Reading an interface one substitution at a time

A tryptophan marks the site this binder is built to cover, with a tyrosine next to it in the chain and leucines, arginines and glutamates around them. They belong to a bacterial four helix bundle protein, the target. The binder is a small helical protein of 86 residues. Everything here is computed, not measured: a structure prediction model supplies the structures, and its rating of the interface is the basis for each effect described. Whether any of these designs binds in reality is unknown.

Target sequence: MSEVGRRKSEVSPRSESPVKSGGLKSVADLRDRTFEFAVRCIRAAEALPVSRSGSVVSSLLIRCSSSVGANYRAARRARSSAEFVAKLGICEEECDEVIYWLQLSKALDLIKPAKLSALEKEADEILSIIVASIKSSRSKKK
Starting binder, the first template: MSKKLKKAIKKAIKAAEEGDVKGLKEAKKEVVEEVKKSGINSKNAKALIAVLKGIYMGQKGKRLSEKELKALIEIAKDKFKKLKNE

Computed backbone of the complex, before any changes:
Amino acid sequence: MSEVGRRKSEVSPRSESPVKSGGLKSVADLRDRTFEFAVRCIRAAEALPVSRSGSVVSSLLIRCSSSVGANYRAARRARSSAEFVAKLGICEEECDEVIYWLQLSKALDLIKPAKLSALEKEADEILSIIVASIKSSRSKKK
Amino acid sequence: MSKKLKKAIKKAIKAAEEGDVKGLKEAKKEVVEEVKKSGINSKNAKALIAVLKGIYMGQKGKRLSEKELKALIEIAKDKFKKLKNE
């Protein structure tokens, strides 16, 4: 994932992109990717048991994962560098919380770790991209 | 469990109940340190630490409802009780 300073999907608003997938080279990929991530997190939440622990972790997981996608979309519509960084900061916080709720579900034995490994890897990758985008945007702003 | 560990856990739970984010940050660090010193490697200790970290993250971001906070605190209390019985 390259720096925001290039035309990363970059803050280039994608308005008429072709219907395709498979590339990781644009910001439009991350918009779709965070949406799909939220869907996968919701499915993981639906697999948790109906109990105090399962219910609270399920609620938090759904809300935080959906928020990553929503705030990434807001960052794409930012009208200034400062707004962009602020919205990505929210994405970072919410994604970090998703990682914690996934870890908590394992620590409470609510779901088998093997069922979450791919989702956790995806969460880590999304978080890394968000962090790099923030750093790149801050470097350009100096 | 050691008296220091028990005290640290009680401080963390009290801080969580009071919404004292700074106190929770400090107390959960103490819990992690005392668990390491004691050589405790149980599932209950790991779960307790994970719950305390989750409460801290959620309160810091102001993203926990009262109902969610209550539920997480009760889980922490349950794990504390189980840890005391180890």

In the starting model, binder helix 3 lies along target residues Glu97 to Asp109, and helix 4 faces target residues Arg52 to Arg63. The loop between these binder helices reaches Leu60, Arg63, the glutamates at 93, 94 and 97, and Trp101 of the target. Each mutant below is compared with the current template, and replaces it only if predicted to bind better.

The first mutant is Leu64Gln/Glu68Ile. In the template, binder Leu64, in the loop, packs against target Leu60 and Trp101. Binder Glu68, on helix 4, forms a salt bridge with target Arg63, hydrogen-bonds to Ser59 and rests on Val56 and Leu60. Against the template, the double mutant likely loses badly on binding, so the template stays. Neither new side chain is placed with confidence. A plausible reason is mismatch: a polar group replaces a greasy one near Leu60, and a greasy one replaces the charge facing Arg63.

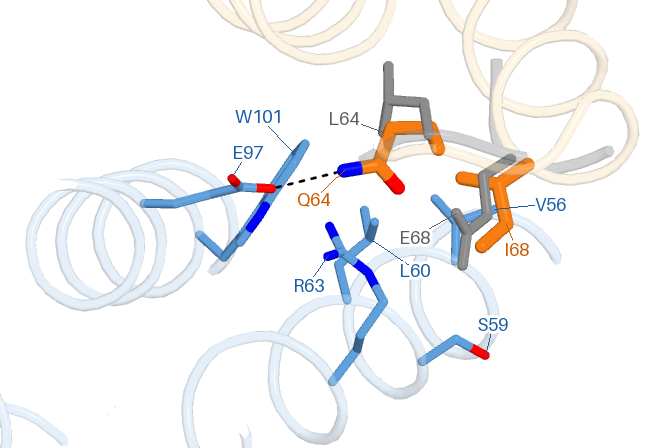
Leu64Gln/Glu68Ile, with the old side chains in gray, the new ones in orange and target residues including Leu60, Arg63 and Trp101 in blue. These views use one predicted model apiece and draw its polar contacts as dashes; some don't hold up in repeat predictions, and the text doesn't count them.

Next comes Ala71Asp, on helix 4, where the small alanine touches target Arg52 and Val56. What this substitution produces, where the target is concerned, is tighter predicted binding, and the mutant becomes the template. Asp71 keeps both contacts and adds a salt bridge with Arg52. Since this is the only change, the gain belongs to it, probably through the new pairing of opposite charges.

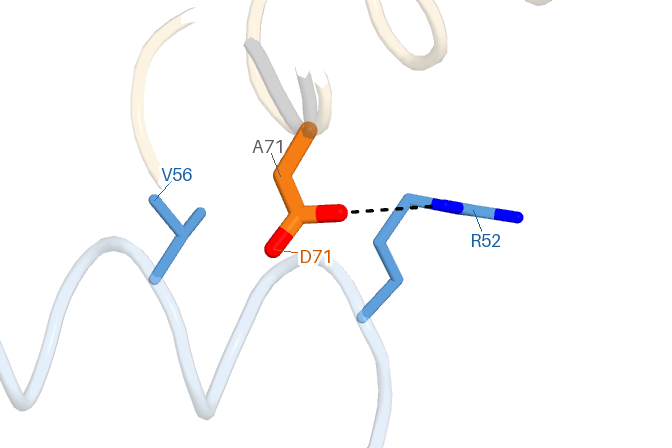
Ala71Asp beside target Arg52 and Val56.

The third mutant, Glu74Ala/Ile75Leu, alters two neighbors on helix 4. Glu74 lies against target Arg52; Ile75 packs on Arg52, Ser53 and Leu108. After the double substitution, the predicted affinity for the target is much lower, and the template is kept. Ala74 has no steady contact, and Leu75 holds only Ser53. The likely cause is lost contact area, though the two effects cannot be separated.

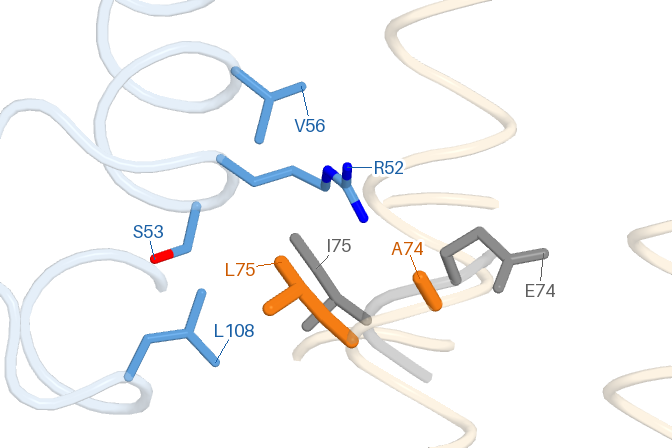
Glu74Ala/Ile75Leu near target Arg52, Ser53, Val56 and Leu108.

Gly54Asp/Glu74Asp pairs a helix 3 position with a helix 4 one. Gly54 makes only slight contact with target Trp101, while Glu74 again covers Arg52. This double mutant is likely a large setback, and the template does not change. Neither aspartate settles into a reliable position. Asp74 keeps its negative charge but is shorter than glutamate, and Asp54 brings a charge close to an aromatic ring; either could contribute.

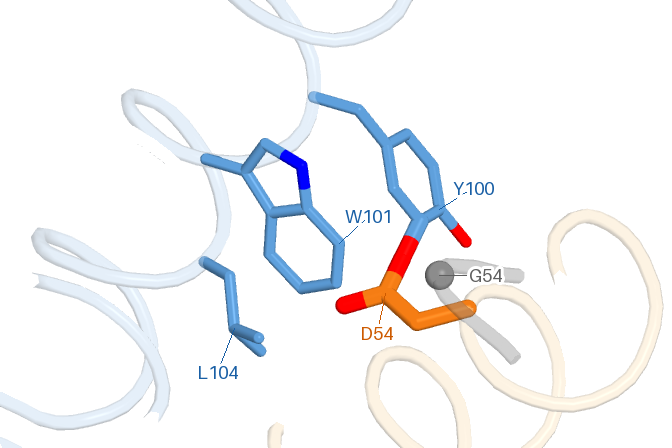
Gly54Asp near target Tyr100, Trp101 and Leu104.

In Arg63Tyr/Leu64Gln, both substitutions fall in the loop. Binder Arg63 forms salt bridges with target Glu93, Glu94 and Glu97, and its backbone hydrogen-bonds to the target's own Arg63. Leu64 packs on Leu60. The pair is predicted to make the binder hold the target much worse, so the template stands. Tyr63 keeps the backbone bond, hydrogen-bonds to Glu97 and packs on Leu60 and Glu97, but it has no positive charge for the glutamates. Gln64 makes only faint contacts. Loss of charge pairing is a reasonable suspect.

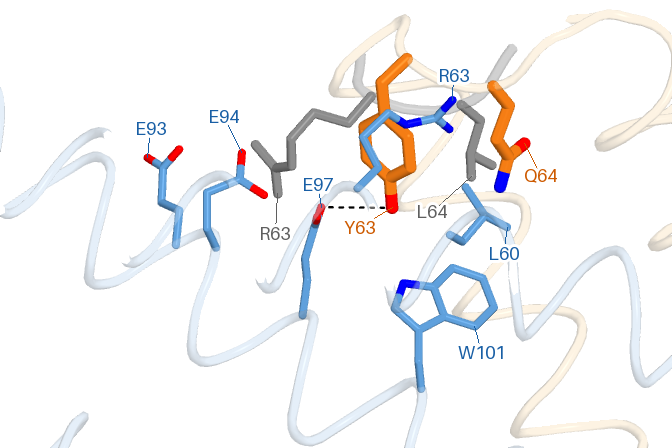
Arg63Tyr/Leu64Gln facing target Leu60, Arg63, Glu93, Glu94, Glu97 and Trp101.

Lys43Arg/Ile75Tyr touches both ends of the site. Lys43, on helix 3, forms a salt bridge with target Asp109, and Ile75 packs on Arg52, Ser53 and Leu108. Against the template, this mutant likely loses heavily on binding and is dropped. Neither new side chain has a dependable position. Arginine keeps the positive charge, so the bulkier, more polar tyrosine may be the greater problem, but the pair does not settle it.

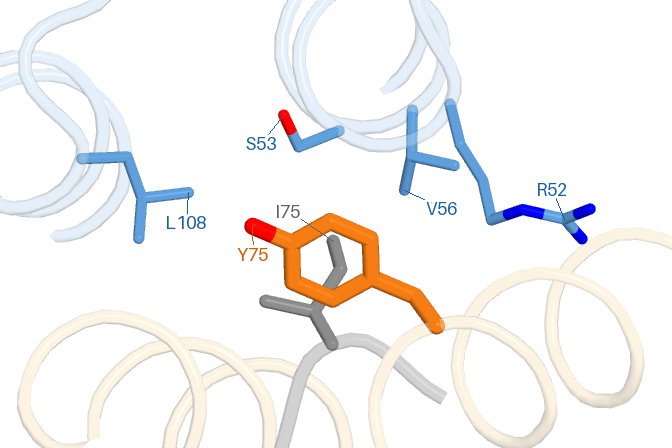
Ile75Tyr near target Arg52, Ser53, Val56 and Leu108.

Leu24Val/Ala50Leu combines a helix 2 position that has no steady target contact with a helix 3 position, where Ala50 just grazes target Leu104 and Ala107. What the pair produces is tighter predicted binding, and it becomes the template. Val24 still makes no steady contact. Leu50 packs on Tyr100, and its backbone hydrogen-bonds to the same residue, as does that of Gly54; Ala47 now packs on Ala107. The larger greasy side chain at 50 offers a likely reason, although Leu24Val is never tested apart from it.

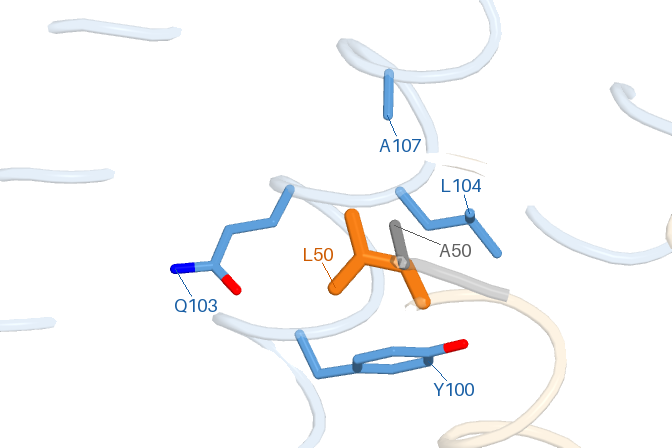
Ala50Leu among target Tyr100, Gln103, Leu104 and Ala107.

The mutant Ala47Met/Lys79Leu follows. Ala47, on helix 3, packs on target Ala107; Lys79, on helix 4, only skims Leu108. After these substitutions, the predicted affinity is much lower, and the template remains. Met47 reaches both Ala107 and Leu108, and binder Asp78 gains a salt bridge with Arg52, but Ile75 loses Leu108 and Leu79 finds no steady partner. Gains and losses are mixed, and the contacts alone do not explain so large a drop.

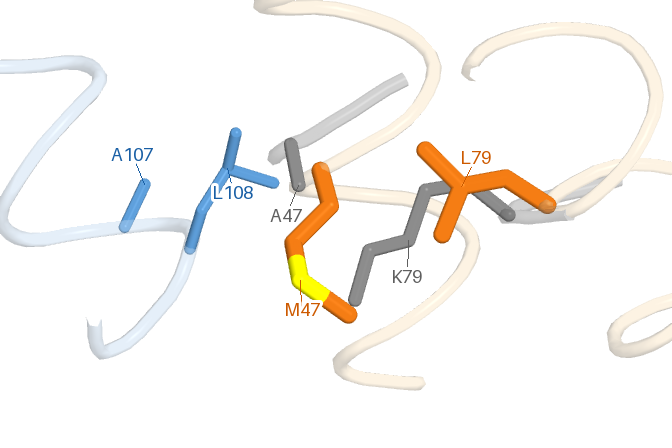
Ala47Met/Lys79Leu near target Ala107 and Leu108.

Met57Phe/Leu64Trp brings in two aromatic side chains. Met57, at helix 3, packs on target Glu97 and Tyr100, and Leu64 on Leu60. This mutant is likely a serious setback, and the template is retained. Phe57 keeps Tyr100 but loses Glu97, while Trp64 still packs on Leu60 and gains nothing lasting. Rigid bulk may fit less well than flexible methionine at 57, but the two changes are not separated.

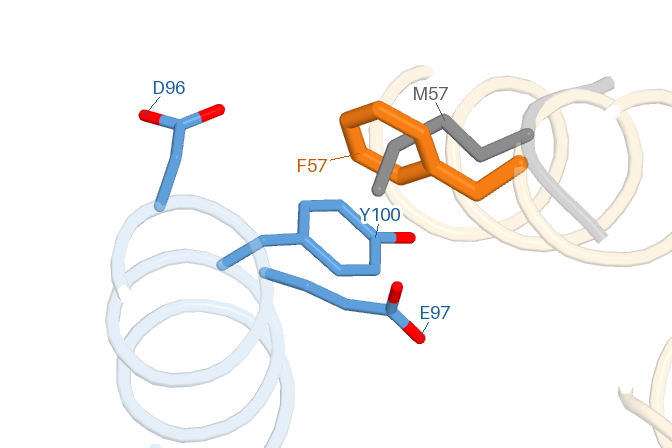
Met57Phe beside target Asp96, Glu97 and Tyr100.

Lys43Tyr is a single substitution, at the lysine paired with target Asp109. It is predicted to make the binder hold the target worse, a clear loss though not among the largest, and the template is unchanged. Tyr43 has no steady contact, and binder Arg63 also loses its salt bridge with Glu94. The simplest inference is that a neutral side chain cannot replace lysine's charge opposite Asp109.

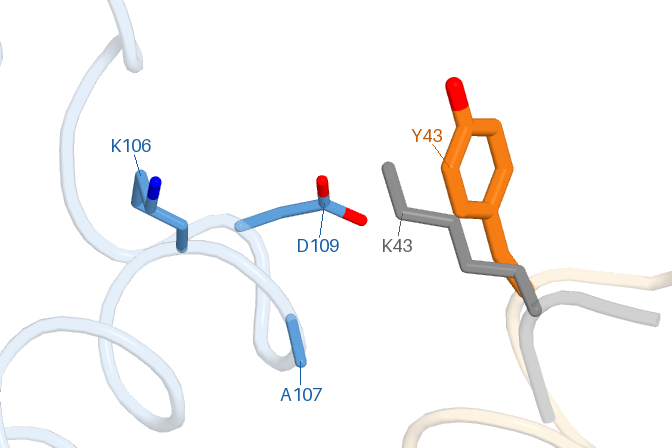
Lys43Tyr near target Lys106, Ala107 and Asp109.

Leu50Ile/Met57Tyr changes two helix 3 residues that share Tyr100: Leu50 packs on it and bonds to it through its backbone, and Met57 packs on it and on Glu97. Against the template, the double mutant likely loses by a wide margin, so nothing is carried forward. Ile50 packs on Leu104 instead, and Tyr57 makes no steady contact. Losing the shared grip on Tyr100 probably matters.

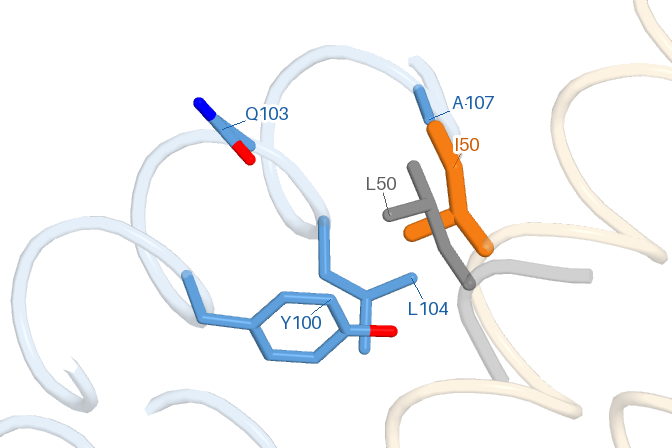
Leu50Ile near target Tyr100, Gln103, Leu104 and Ala107.

Leu50Ile/Ile75Asp has the same change at 50, this time with an acid in place of Ile75, which packs on Arg52, Ser53 and Leu108. What it produces is much weaker predicted binding, and the template stays. Ile50 shifts to Leu104 and Ala107. Asp75 gains a salt bridge with Arg52 and a hydrogen bond to Ser53, and Asp78 also pairs with Arg52, but Asp71 loses its own pairing there and Glu68 lets go of Leu60. The new acid may simply compete for one arginine while giving up greasy contact.

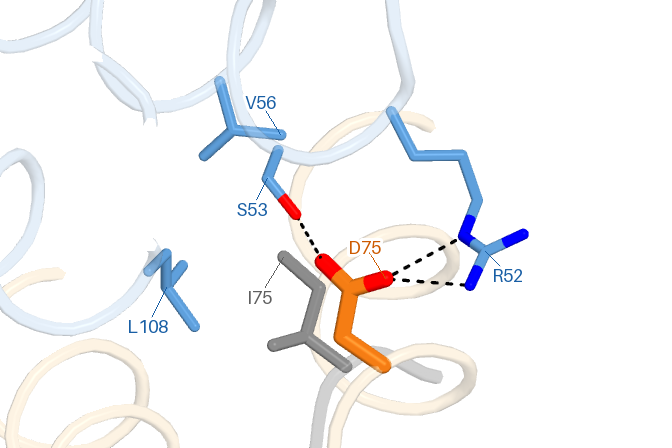
Ile75Asp near target Arg52, Ser53, Val56 and Leu108.

Ala47Phe/Leu50Tyr enlarges two helix 3 side chains, the alanine on target Ala107 and the leucine on Tyr100. After both substitutions, the predicted affinity is far lower, and the template holds. Neither aromatic side chain is placed reliably, which may mean there is too little room for both.

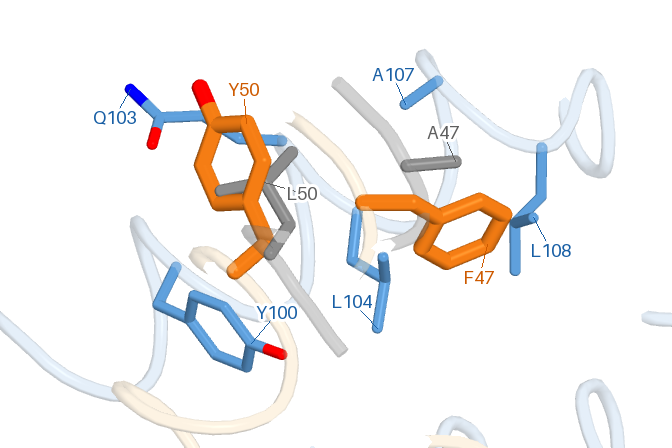
Ala47Phe/Leu50Tyr near target Tyr100, Gln103, Leu104, Ala107 and Leu108.

Glu68Gly acts alone on the helix 4 glutamate that meets target Val56, Ser59, Leu60 and Arg63. It is likely a large setback, and the template is kept. Gly68 only brushes Val56, and binder Leu72 loses Trp101. With no side chain, glycine can supply neither the charge nor the packing, which fits the size of the loss.

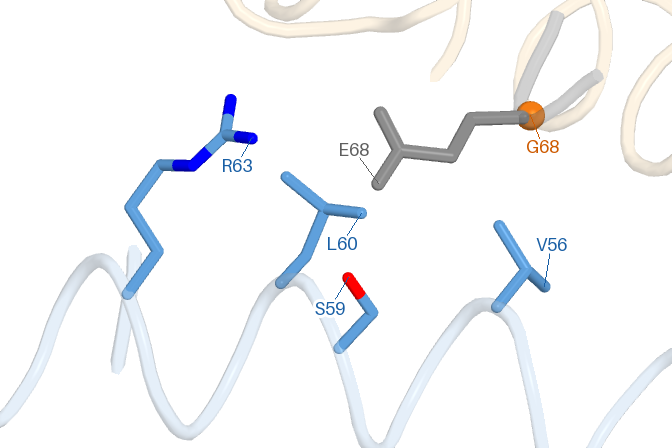
Glu68Gly near target Val56, Ser59, Leu60 and Arg63.

Arg63Lys/Leu64Phe returns to the loop, where binder Arg63 pairs with target Glu94 and Glu97 and Leu64 packs on Leu60. The pair is predicted to make the binder hold the target better, and it becomes the template. Lys63 keeps both salt bridges and the backbone bond to target Arg63. Phe64 packs on Leu60 and Trp101, and Lys43 gains packing on Ala107 and Asp109. Preserved charge and a wider aromatic contact are the likely reasons, in unknown shares.

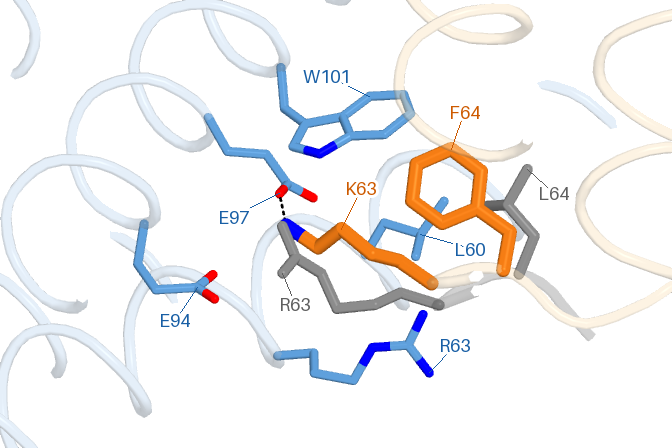
Arg63Lys/Leu64Phe near target Leu60, Arg63, Glu94, Glu97 and Trp101.

Glu68Phe/Asp71Glu alters two acids on helix 4: Glu68, paired with target Arg63, and Asp71, paired with Arg52. Against the template, this mutant likely loses very heavily on binding, and the template is unchanged. Neither new side chain has a trustworthy position. Phe68 cannot pair with Arg63; Glu71 keeps its charge but is longer, and its own share is unknown.

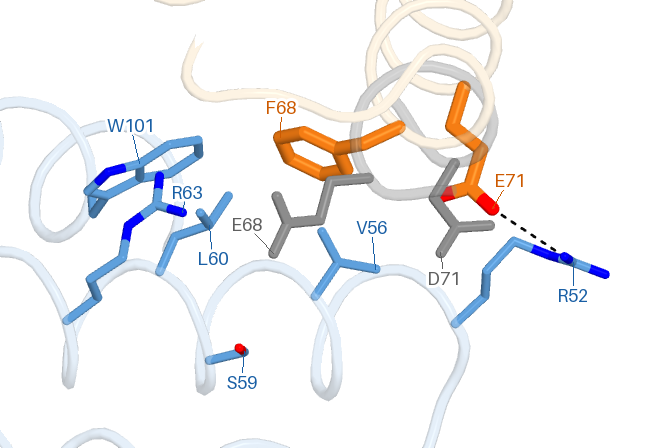
Glu68Phe/Asp71Glu near target Arg52, Val56, Ser59, Leu60, Arg63 and Trp101.

The best design overall is therefore the last template, with Leu24Val, Ala50Leu, Arg63Lys, Leu64Phe and Ala71Asp. It is predicted to bind far better than the start.

Final binder: MSKKLKKAIKKAIKAAEEGDVKGVKEAKKEVVEEVKKSGINSKNAKALILVLKGIYMGQKGKKFSEKELKDLIEIAKDKFKKLKNE

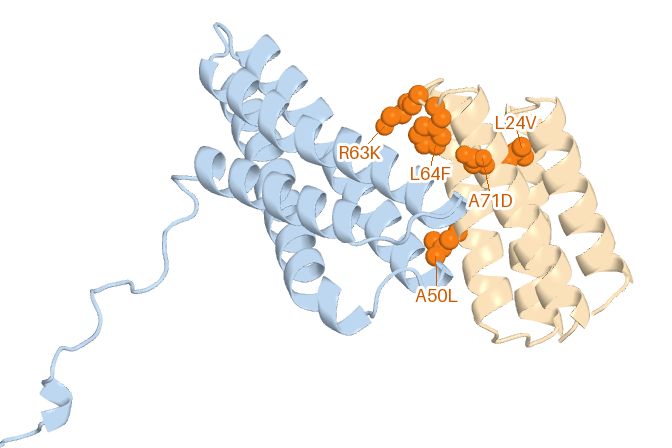
The whole final complex, with the target in pale blue, the binder in pale orange and the side chains that differ from the start as orange spheres.

What does this target want from a binder? The predictions favor charges set opposite its own. The clearest evidence comes from single substitutions: an acid at 71 for target Arg52, glutamate at 68 for Arg63, and lysine at 43 for Asp109. In the loop, a positive residue at 63 suits Glu94 and Glu97. Between the charges, the site favors fitted greasy contact: leucine at 50 on Tyr100 and Leu104, phenylalanine at 64 on Leu60 and Trp101, methionine at 57 on Tyr100, and isoleucine at 75 on Ser53 and Leu108. These preferences are less certain, because every test at those positions came with a second change. The same doubt covers keeping 47 small, 54 as glycine and 74 as glutamate. The predictions advise against removing the charge at 43 or 68, and they give reason for caution about adding bulk at 47, a polar side chain at 64 or an acid at 75.